Editing a nanobody against a prolyl 4-hydroxylase-like protein

The target is a prolyl 4-hydroxylase alpha subunit-like protein from Burkholderiales, a member of the 2OG-Fe(II) oxygenase family. The site spans a helix near its N-terminus, the end of another helix, and neighbouring loops and strands.

Target sequence: MASTDHLIDTLADQGWVVCDNTIDATLRRHLYTQSTEAWATGAFQQAGIGRGATHILNTTIRGDTIFWIEPAQAFGASSDFLLWASGLRHELNRLLYTGLNSTEFHFARYPAGQGYKKHLDQHKDQRHRQISLVLYLNSDWIEADGGELCLYAAQDESQEIQRILPQPGRLVLFRSDLFPHEVLPCAQTRWSLTGWFRTDMAG

Starting nanobody: QVQLVESGGGLVQPRGSLRLSCAASGFTISKMMMSWYRQAPGKEREMVSTISGSGSNTNYSDSVKGRFTISRDNAKNTVYLHMNSLKPEDTAVYYCNALLAANQPWGQGTQVTVSS

Co-folded model of the target and the binder:
């Protein structure tokens, strides 16, 4: 409860937050295992950019593979994570009047040498994504491994405001429409759980 | 109920000045990042400026840097946009917003018209 209060307060203040003590090590470890097992069965797919007719695969821009966590099929650690995320969504709505009504999450894997070029998570035709979430799953990570998430200032993407190393169990939230960001190349395989809190518009 | 009410717009000569106000009711803005947007006729709404909840960090679009200043007065639950050296290109309806979700209520906006 107290760590969620700080997370929400910081997110409200500046539009992004980094927390190291929100997801316990047991849940992180079980999510990591679920992710690696899904990879081993070939369930991951190459992640694309764009939507609909503009959807393309381009590994020079985006180098991860992903596996969507479908709520109806979720079990074990992914189900536990979705329950926690639902609780966070309700607290965000209660305290900040966010109007969030759904979520979408996937596992993501970047092989060594891969990253994701600077982008925004929300497109002008796609305003449903409101808050981006990343949970880092690796059991170890050192500065030399790279793979940082770099956040850039709203309305000035030349100004780097944060460089975030994907430390085990680290949780990052940021406004999907405001902060351009990129993933720098990593020196080892980088595993994460990534997704969005959303508003689904009726019209 | 959550409301944002913009005011202070009007007709102004080029190189003139205006101060816009955004008063919030139904919630406290003192810890929230706030922003100003504008929408010119036939164009999409664009972000003009942001201010952190603490007030220590501000950002401006390139088109307004050096001319506009965002500020906040938490005791009045209000955010301001001081606009100087106004140009005809600044003509638009100006809106404030809290930056946490697209579903946050938009106010009616306040019209700024810079005559040529």

Nothing here is measured in a lab: every structure is predicted, and every outcome is a computed judgement of the interface. Numbering runs sequentially along each chain, without an antibody scheme.

In the starting model, the nanobody's CDR1 and CDR2 loops meet target Ala12, Asp13 and Gln14. CDR1 and CDR3 flank target Leu96 and Tyr97, and CDR3 also reaches target Gln130 and Arg175. Framework Met47 rests against target Ala154, Gln155 and Leu178. All edits are to the binder, each trial is built on the running best, and the starting design holds that place first.

1. What do M33V in CDR1 and L99M in CDR3 do together? Result: Computed binding goes down sharply. Binder Met33 originally hydrogen-bonds backbone to backbone with target Ala12 and packs against Gln14, while binder Leu99 lies against target Arg175 and Leu178. Short, branched valine may fail to replace methionine's reach, but the variant has no reliable pose to check. Both edits are dropped.

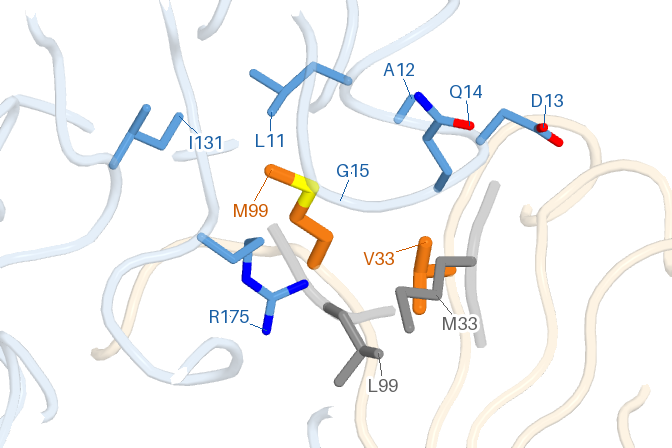
M33V and L99M near target Ala12, Gln14 and Arg175, with old side chains gray, new ones orange and target residues blue. Only one of the repeated predictions is pictured each time, with dashes for its possible hydrogen bonds; the description keeps to bonds found in a majority of the models.

2. How does the starting design respond to M32E, L99A, L100F and N103D? Result: Computed binding goes down, and no placement is trustworthy. Binder Met32 and Leu100 both lean on target Leu96 beforehand. Glutamate brings charge to that greasy patch, phenylalanine adds bulk, alanine trims the side chain facing target Arg175, and aspartate replaces a marginal asparagine. The blame cannot be divided, and none is kept.

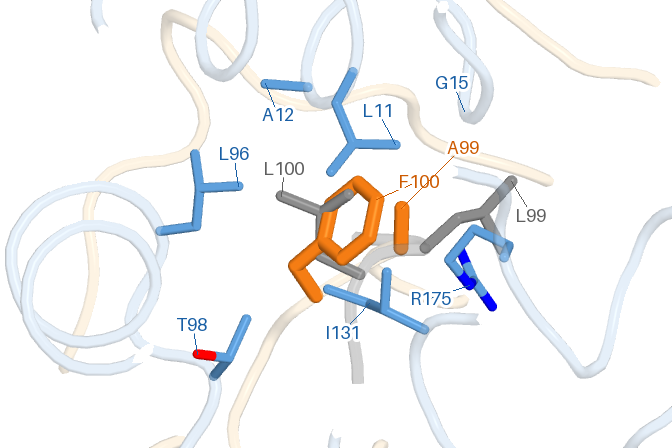
L100F and L99A with target Leu96, Thr98 and Arg175.

3. What follows from S54N and N59T in CDR2, with L99M and N103R in CDR3? Result: Computed binding goes up. Binder Met99 packs against target Leu96, where leucine had faced Arg175 and Leu178, and binder Leu100 leaves Leu96. Flexible methionine may let the loop settle differently. Binder Asn54 retains the backbone hydrogen bond to target Asp13, Thr59 grazes target Ala154 and Gln155, and Arg103 finds no stable partner. No single edit can claim the gain; all four enter the running best.

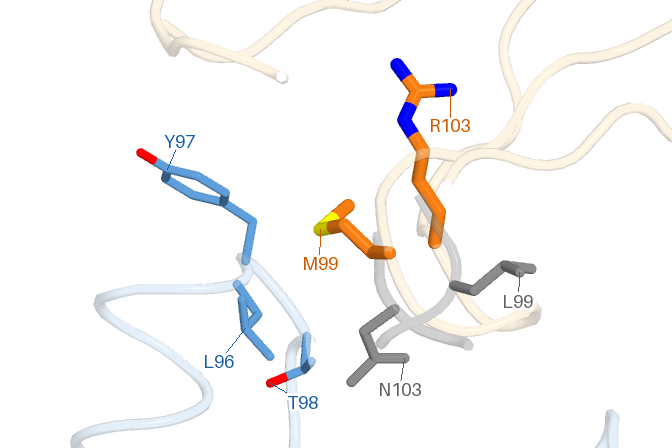
L99M and N103R near target Leu96, Tyr97 and Thr98, with the old binder laid onto the new pose.

4. Where do F27Y, G53T, T59I and A102G take the design? Result: Computed binding goes down steeply, leaving no dependable pose. In the running best, binder Gly53 hydrogen-bonds through its backbone to both the backbone and side chain of target Asp13. Threonine could crowd so close an approach. The edits also alter binder Phe27 against target Tyr97, Ala102 against target Thr199 and the lightly engaged Thr59, so that remains a guess. All are discarded.

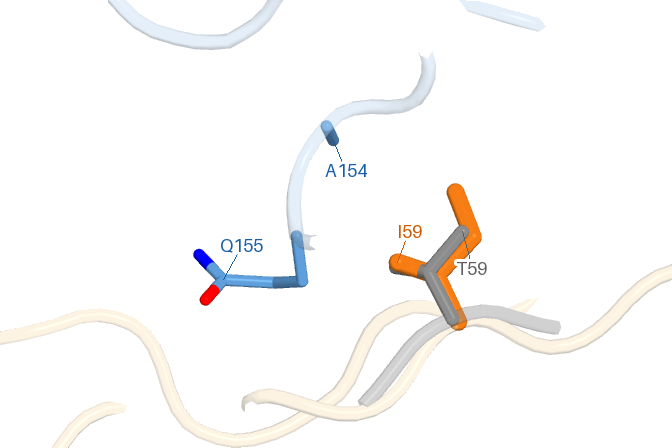
T59I beside target Ala154 and Gln155, with the variant laid onto the earlier pose.

5. What is the effect of F27W and T59L? Result: There is a large drop in computed binding, and the complex cannot be modelled with confidence. Tryptophan may be too large for binder Phe27's place against target Tyr97. Alternatively, leucine may suit the edge of polar target Gln155 less well than threonine does. Neither stays.

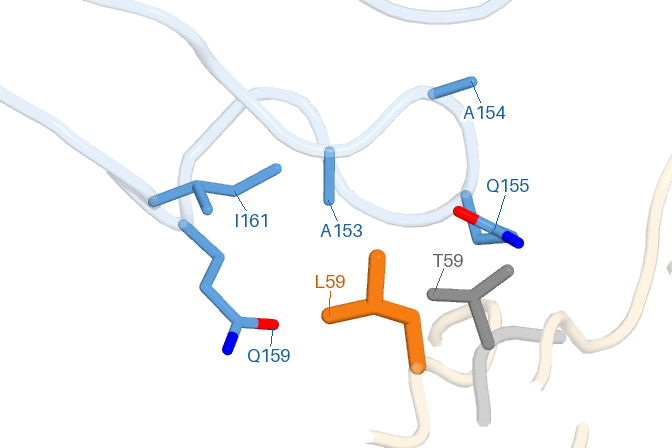
T59L among target Ala154, Gln155 and Gln159.

6. How do G26F, G53N, N54K and L100E fare? Result: Computed binding goes far down. Binder Leu100 by now packs against target Gln130 and Arg175. Glutamate might pair with that arginine, but no credible pose emerges to show it. The set also rebuilds the CDR2 turn that holds target Asp13, again replacing binder Gly53, and adds a ring at binder position 26, on the fringe of target Tyr97. The running best stands.

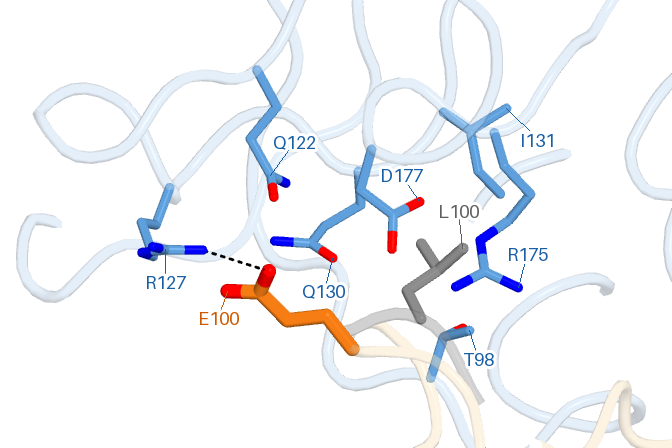
L100E near target Gln130, Arg175 and Asp177.

7. What happens with M32L in CDR1 and Q104M in CDR3? Result: Computed binding goes down, with the pose left uncertain. Binder Met32 covers target Leu96 and Tyr97, whereas Gln104 only brushes target Met201, making position 32 the likelier cause. Leucine is also hydrophobic, but its shorter, branched shape may cover the patch less well. The pair is set aside.

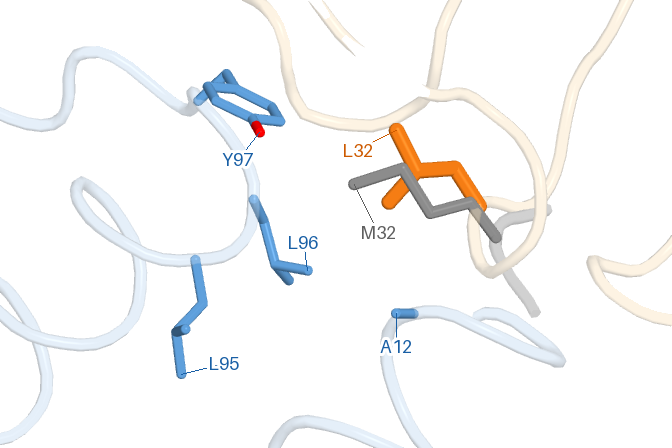
M32L facing target Ala12, Leu96 and Tyr97.

8. What comes of G26L and N54S? Result: Computed binding holds about level. Binder Leu26 finds no lasting contact, and Ser54 bonds to target Asp13 just as asparagine does. That bond comes from the binder's backbone, which probably explains why either side chain serves. A salt bridge from binder Lys65 to target Asp156 disappears without evident cost. The edits are not carried forward.

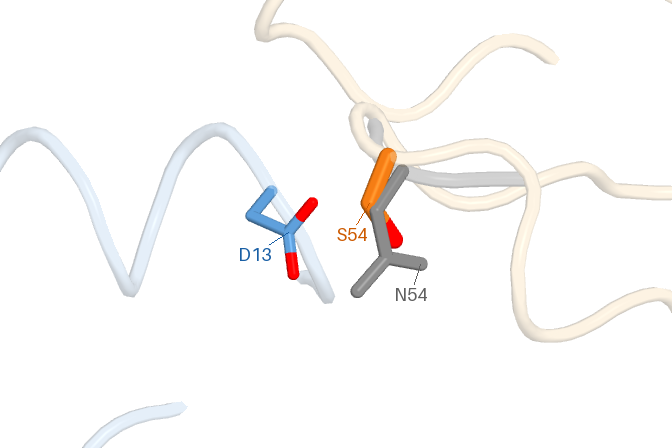
N54S next to target Asp13.

9. How does the design take F27Y with Q104I? Result: Computed binding is essentially unchanged, although the pose shifts. Binder Tyr27 still packs against target Tyr97, and Ile104 just reaches it. Binder Ala102 and Arg103 gain backbone hydrogen bonds with Tyr97, but Val2 loses that ring and Met32 loses both it and target Leu96. The gains and losses may cancel, and the running best remains.

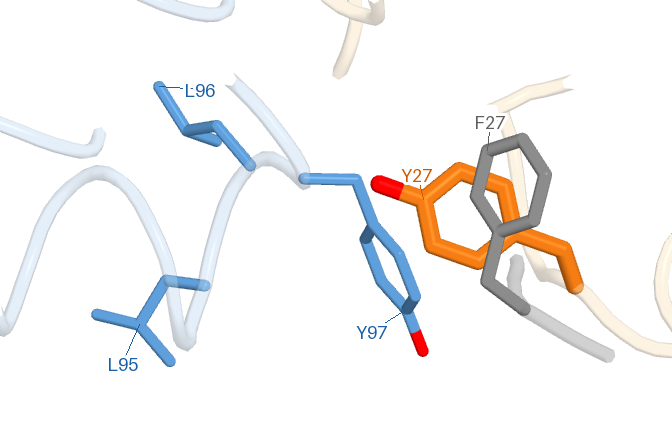
F27Y with target Leu95, Leu96 and Tyr97.

10. What do M99N and A102R, both in CDR3, bring? Result: Computed binding goes down heavily, and no convincing pose remains. Binder Met99 had been resting on target Leu96, and Ala102 on target Thr199. Asparagine is a short, polar substitute for a hydrophobic contact, and arginine needs much more room than alanine. Either could be responsible, and both are dropped.

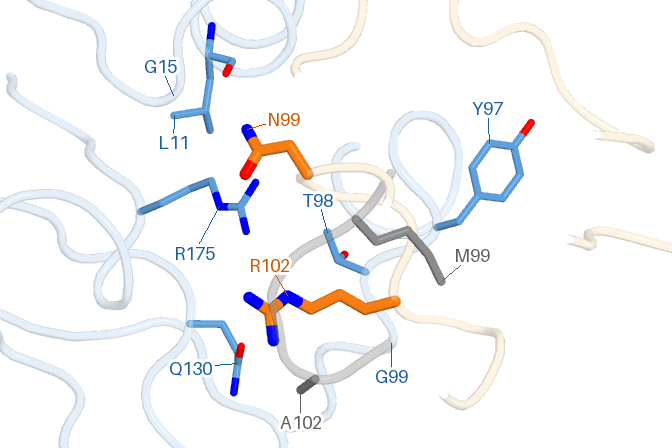
M99N and A102R near target Tyr97, Thr98 and Arg175, with the variant laid onto the earlier pose.

11. What is the outcome of G26N and G53D? Result: Computed binding goes down by a wide margin, with no trustworthy pose. Binder Gly26 hardly meets target Tyr97 and accepts leucine in trial 8, so suspicion falls on position 53. Aspartate would put negative charge near target Asp9 and Asp13. Since the variants with neutral threonine or asparagine also fall, glycine's small size or backbone freedom may matter more than charge. Neither edit is kept.

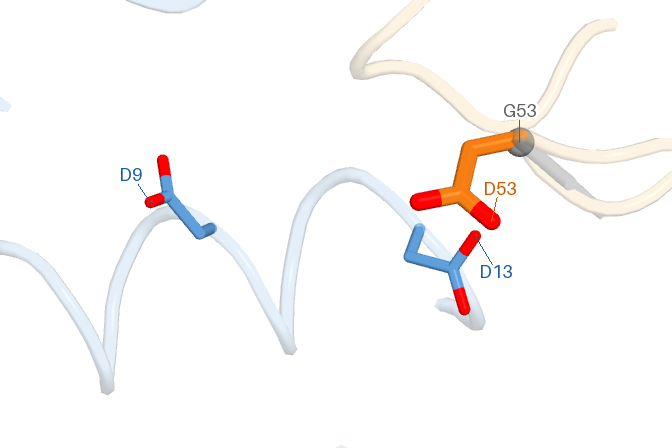
G53D near target Asp9 and Asp13, with the variant laid onto the earlier pose.

12. What do A98L and Q104I do at the two ends of CDR3? Result: Computed binding goes up. Binder Ile104 packs against target Tyr97, as does Ala101, and the Arg103 backbone hydrogen-bonds to that residue's backbone, though Val2 lets go. Binder Leu98 makes a backbone hydrogen bond to target Arg175, where alanine had no steady contact. Q104I brings no gain alongside F27Y in trial 9, so leucine may help seat the loop, but it is not tested alone. Both join the running best.

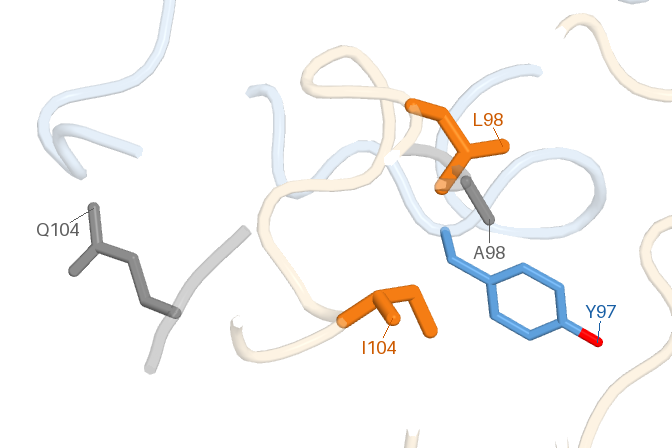
Q104I and A98L around target Tyr97, with the old binder laid onto the new pose.

13. What happens when M32F is paired with L100N? Result: Computed binding goes up strongly. Binder Phe32 keeps methionine's contacts with target Leu96 and Tyr97 and extends to Ala12, suggesting that a broad ring fills this hydrophobic patch better. Binder Asn100 gives up leucine's packing against target Thr98, Ile131 and Arg175. Elsewhere, salt bridges form from binder Lys31 to target Asp9 and from binder Glu44 to target Arg127. Phenylalanine is the more visible contributor, though the edits are not separated. This becomes the running best.

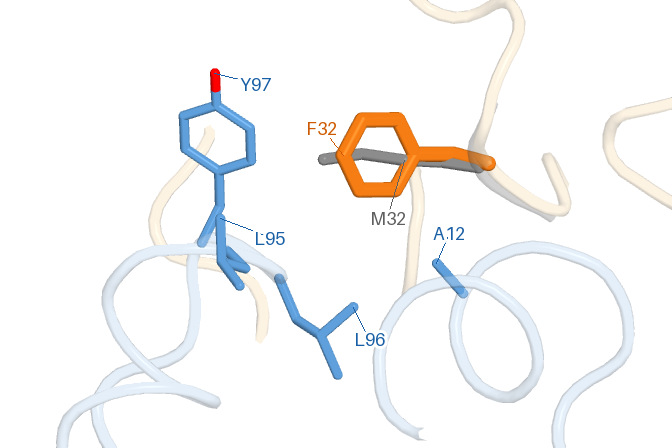
M32F with target Ala12, Leu95, Leu96 and Tyr97.

14. How do T59N and R103N compare with the running best? Result: Computed binding goes down. Binder Asn59 still touches target Ala154 but lacks threonine's hydrogen bond to Gln155. Binder Asn103 keeps the backbone pairing with target Tyr97 and adds a bond to the Thr98 backbone, yet loses arginine's packing against Tyr97 and Gly99. The new bond apparently cannot offset these losses, and both edits are dropped.

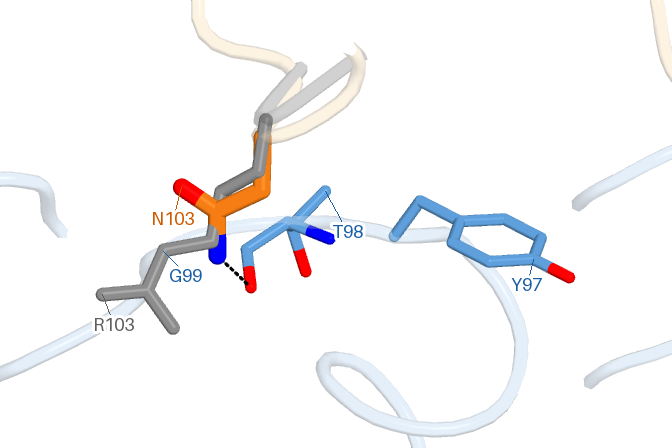
R103N along target Tyr97, Thr98 and Gly99.

15. What do K31N, L98Y, R103L and I104Y do as a group? Result: A large fall in computed binding follows. Binder Asn31 keeps its backbone bond with target Asp13 but loses the salt bridge to Asp9. Binder Tyr98 trades packing on target Tyr97 for hydrogen bonds to the Leu96 and Tyr97 backbone. Binder Leu103 moves toward target Leu100 and Gln130, giving up the pairing with Tyr97, and Tyr104 has no stable contact. CDR3's loosened grip on Tyr97 plausibly contributes. None is retained.

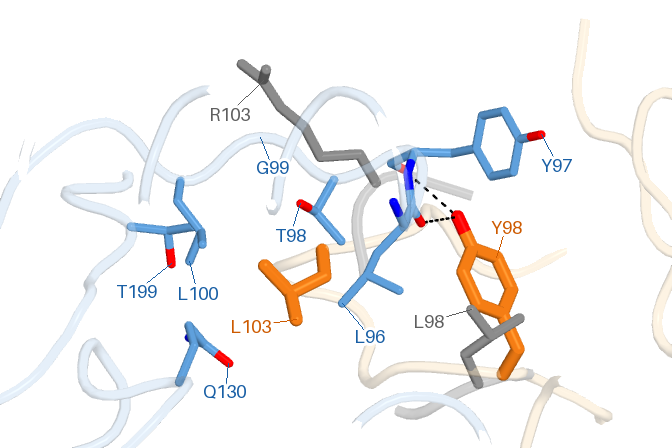
R103L and L98Y near target Leu96, Tyr97 and Gln130, with the old binder laid onto the new pose.

16. What is the effect of M33F with T59M? Result: Computed binding goes down sharply, and the binder has no reliable placement. In the running best, binder Met33 packs against target Gln14 and Leu178. As with valine earlier, a less flexible replacement may fit poorly. Methionine at binder position 59 also removes the hydroxyl available to target Gln155. Both are discarded.

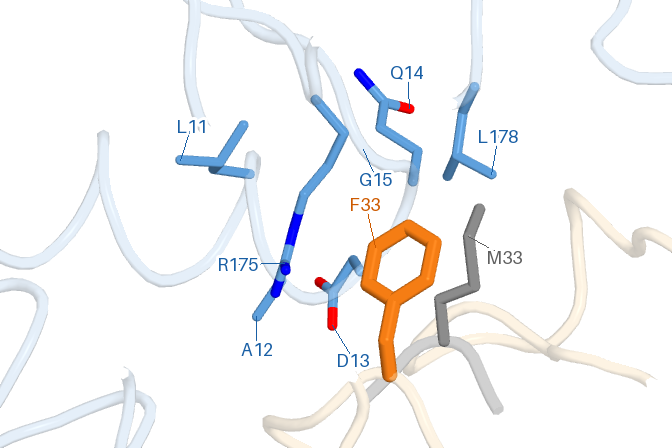
M33F among target Ala12, Gln14 and Leu178.

17. How does the design respond to F32E and T59N? Result: Computed binding goes far down, without a credible pose. T59N is also present in the milder decline of trial 14, which points toward F32E. Replacing the binder's ring with a carboxylate against target Ala12, Leu96 and Tyr97 would sacrifice hydrophobic packing and bury a charge. The running best is unchanged.

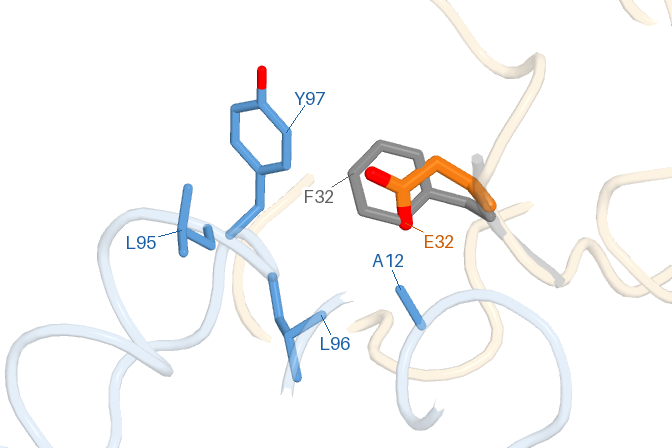
F32E facing target Ala12, Leu96 and Tyr97, with the variant laid onto the earlier pose.

18. What follows from T59N and L98A? Result: Computed binding goes down steeply, and the pose is again unresolved. Alanine cannot match binder Leu98's reach to target Tyr97. The fall exceeds that of trial 14, which shares T59N, suggesting that leucine supports this arrangement of CDR3. Neither edit is kept.

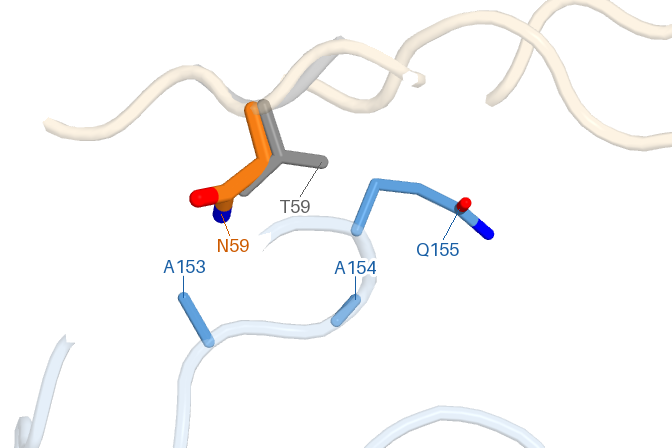
T59N beside target Ala153, Ala154 and Gln155.

The overall best is the design from trial 13, carrying M32F, S54N, N59T, A98L, L99M, L100N, N103R and Q104I. Its interface is confidently predicted, and its computed binding is far above that of the start.

Final nanobody: QVQLVESGGGLVQPRGSLRLSCAASGFTISKFMMSWYRQAPGKEREMVSTISGNGSNTTYSDSVKGRFTISRDNAKNTVYLHMNSLKPEDTAVYYCNLMNAARIPWGQGTQVTVSS

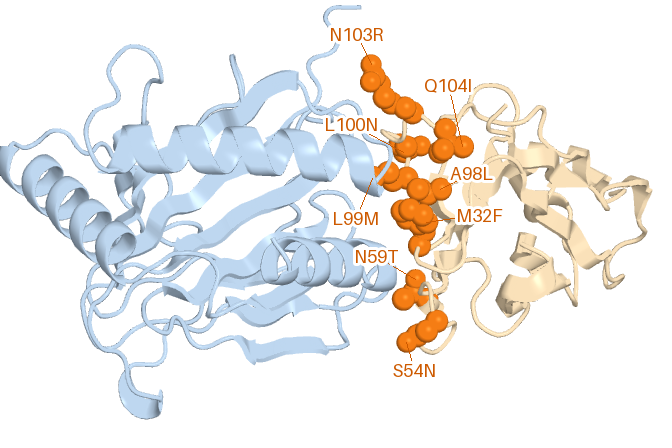
The final complex, with the target pale blue, the binder pale orange and side chains that differ from the start as orange spheres.

What does this target want from a binder? The predictions favor hydrophobic cover for target Leu96 and Tyr97. Binder Phe32 bridges them to target Ala12, while binder Phe27, Leu98 and Ile104 surround Tyr97 and the long Arg103 runs alongside it, pairing backbones. At the target's N-terminal helix, they favor flexible methionine at binder position 33, glycine at 53 for backbone bonds to Asp13, and lysine at 31 opposite Asp9. Binder position 54 accepts serine or asparagine. Small, hydroxyl-bearing binder Thr59 suits target Ala154 and Gln155, and binder Met99 rests on target Arg175. Framework Met47, Glu44 and Lys65 complete the interface at target Leu178, Arg127 and Asp156.

The predictions disfavor variants with negative charge at binder position 32, any tested side chain at 53, a branched or aromatic residue at 33, or shorter residues at 98 and 103 once CDR3 grips target Tyr97. Because every edit is tested in company, these preferences are inferences from combinations.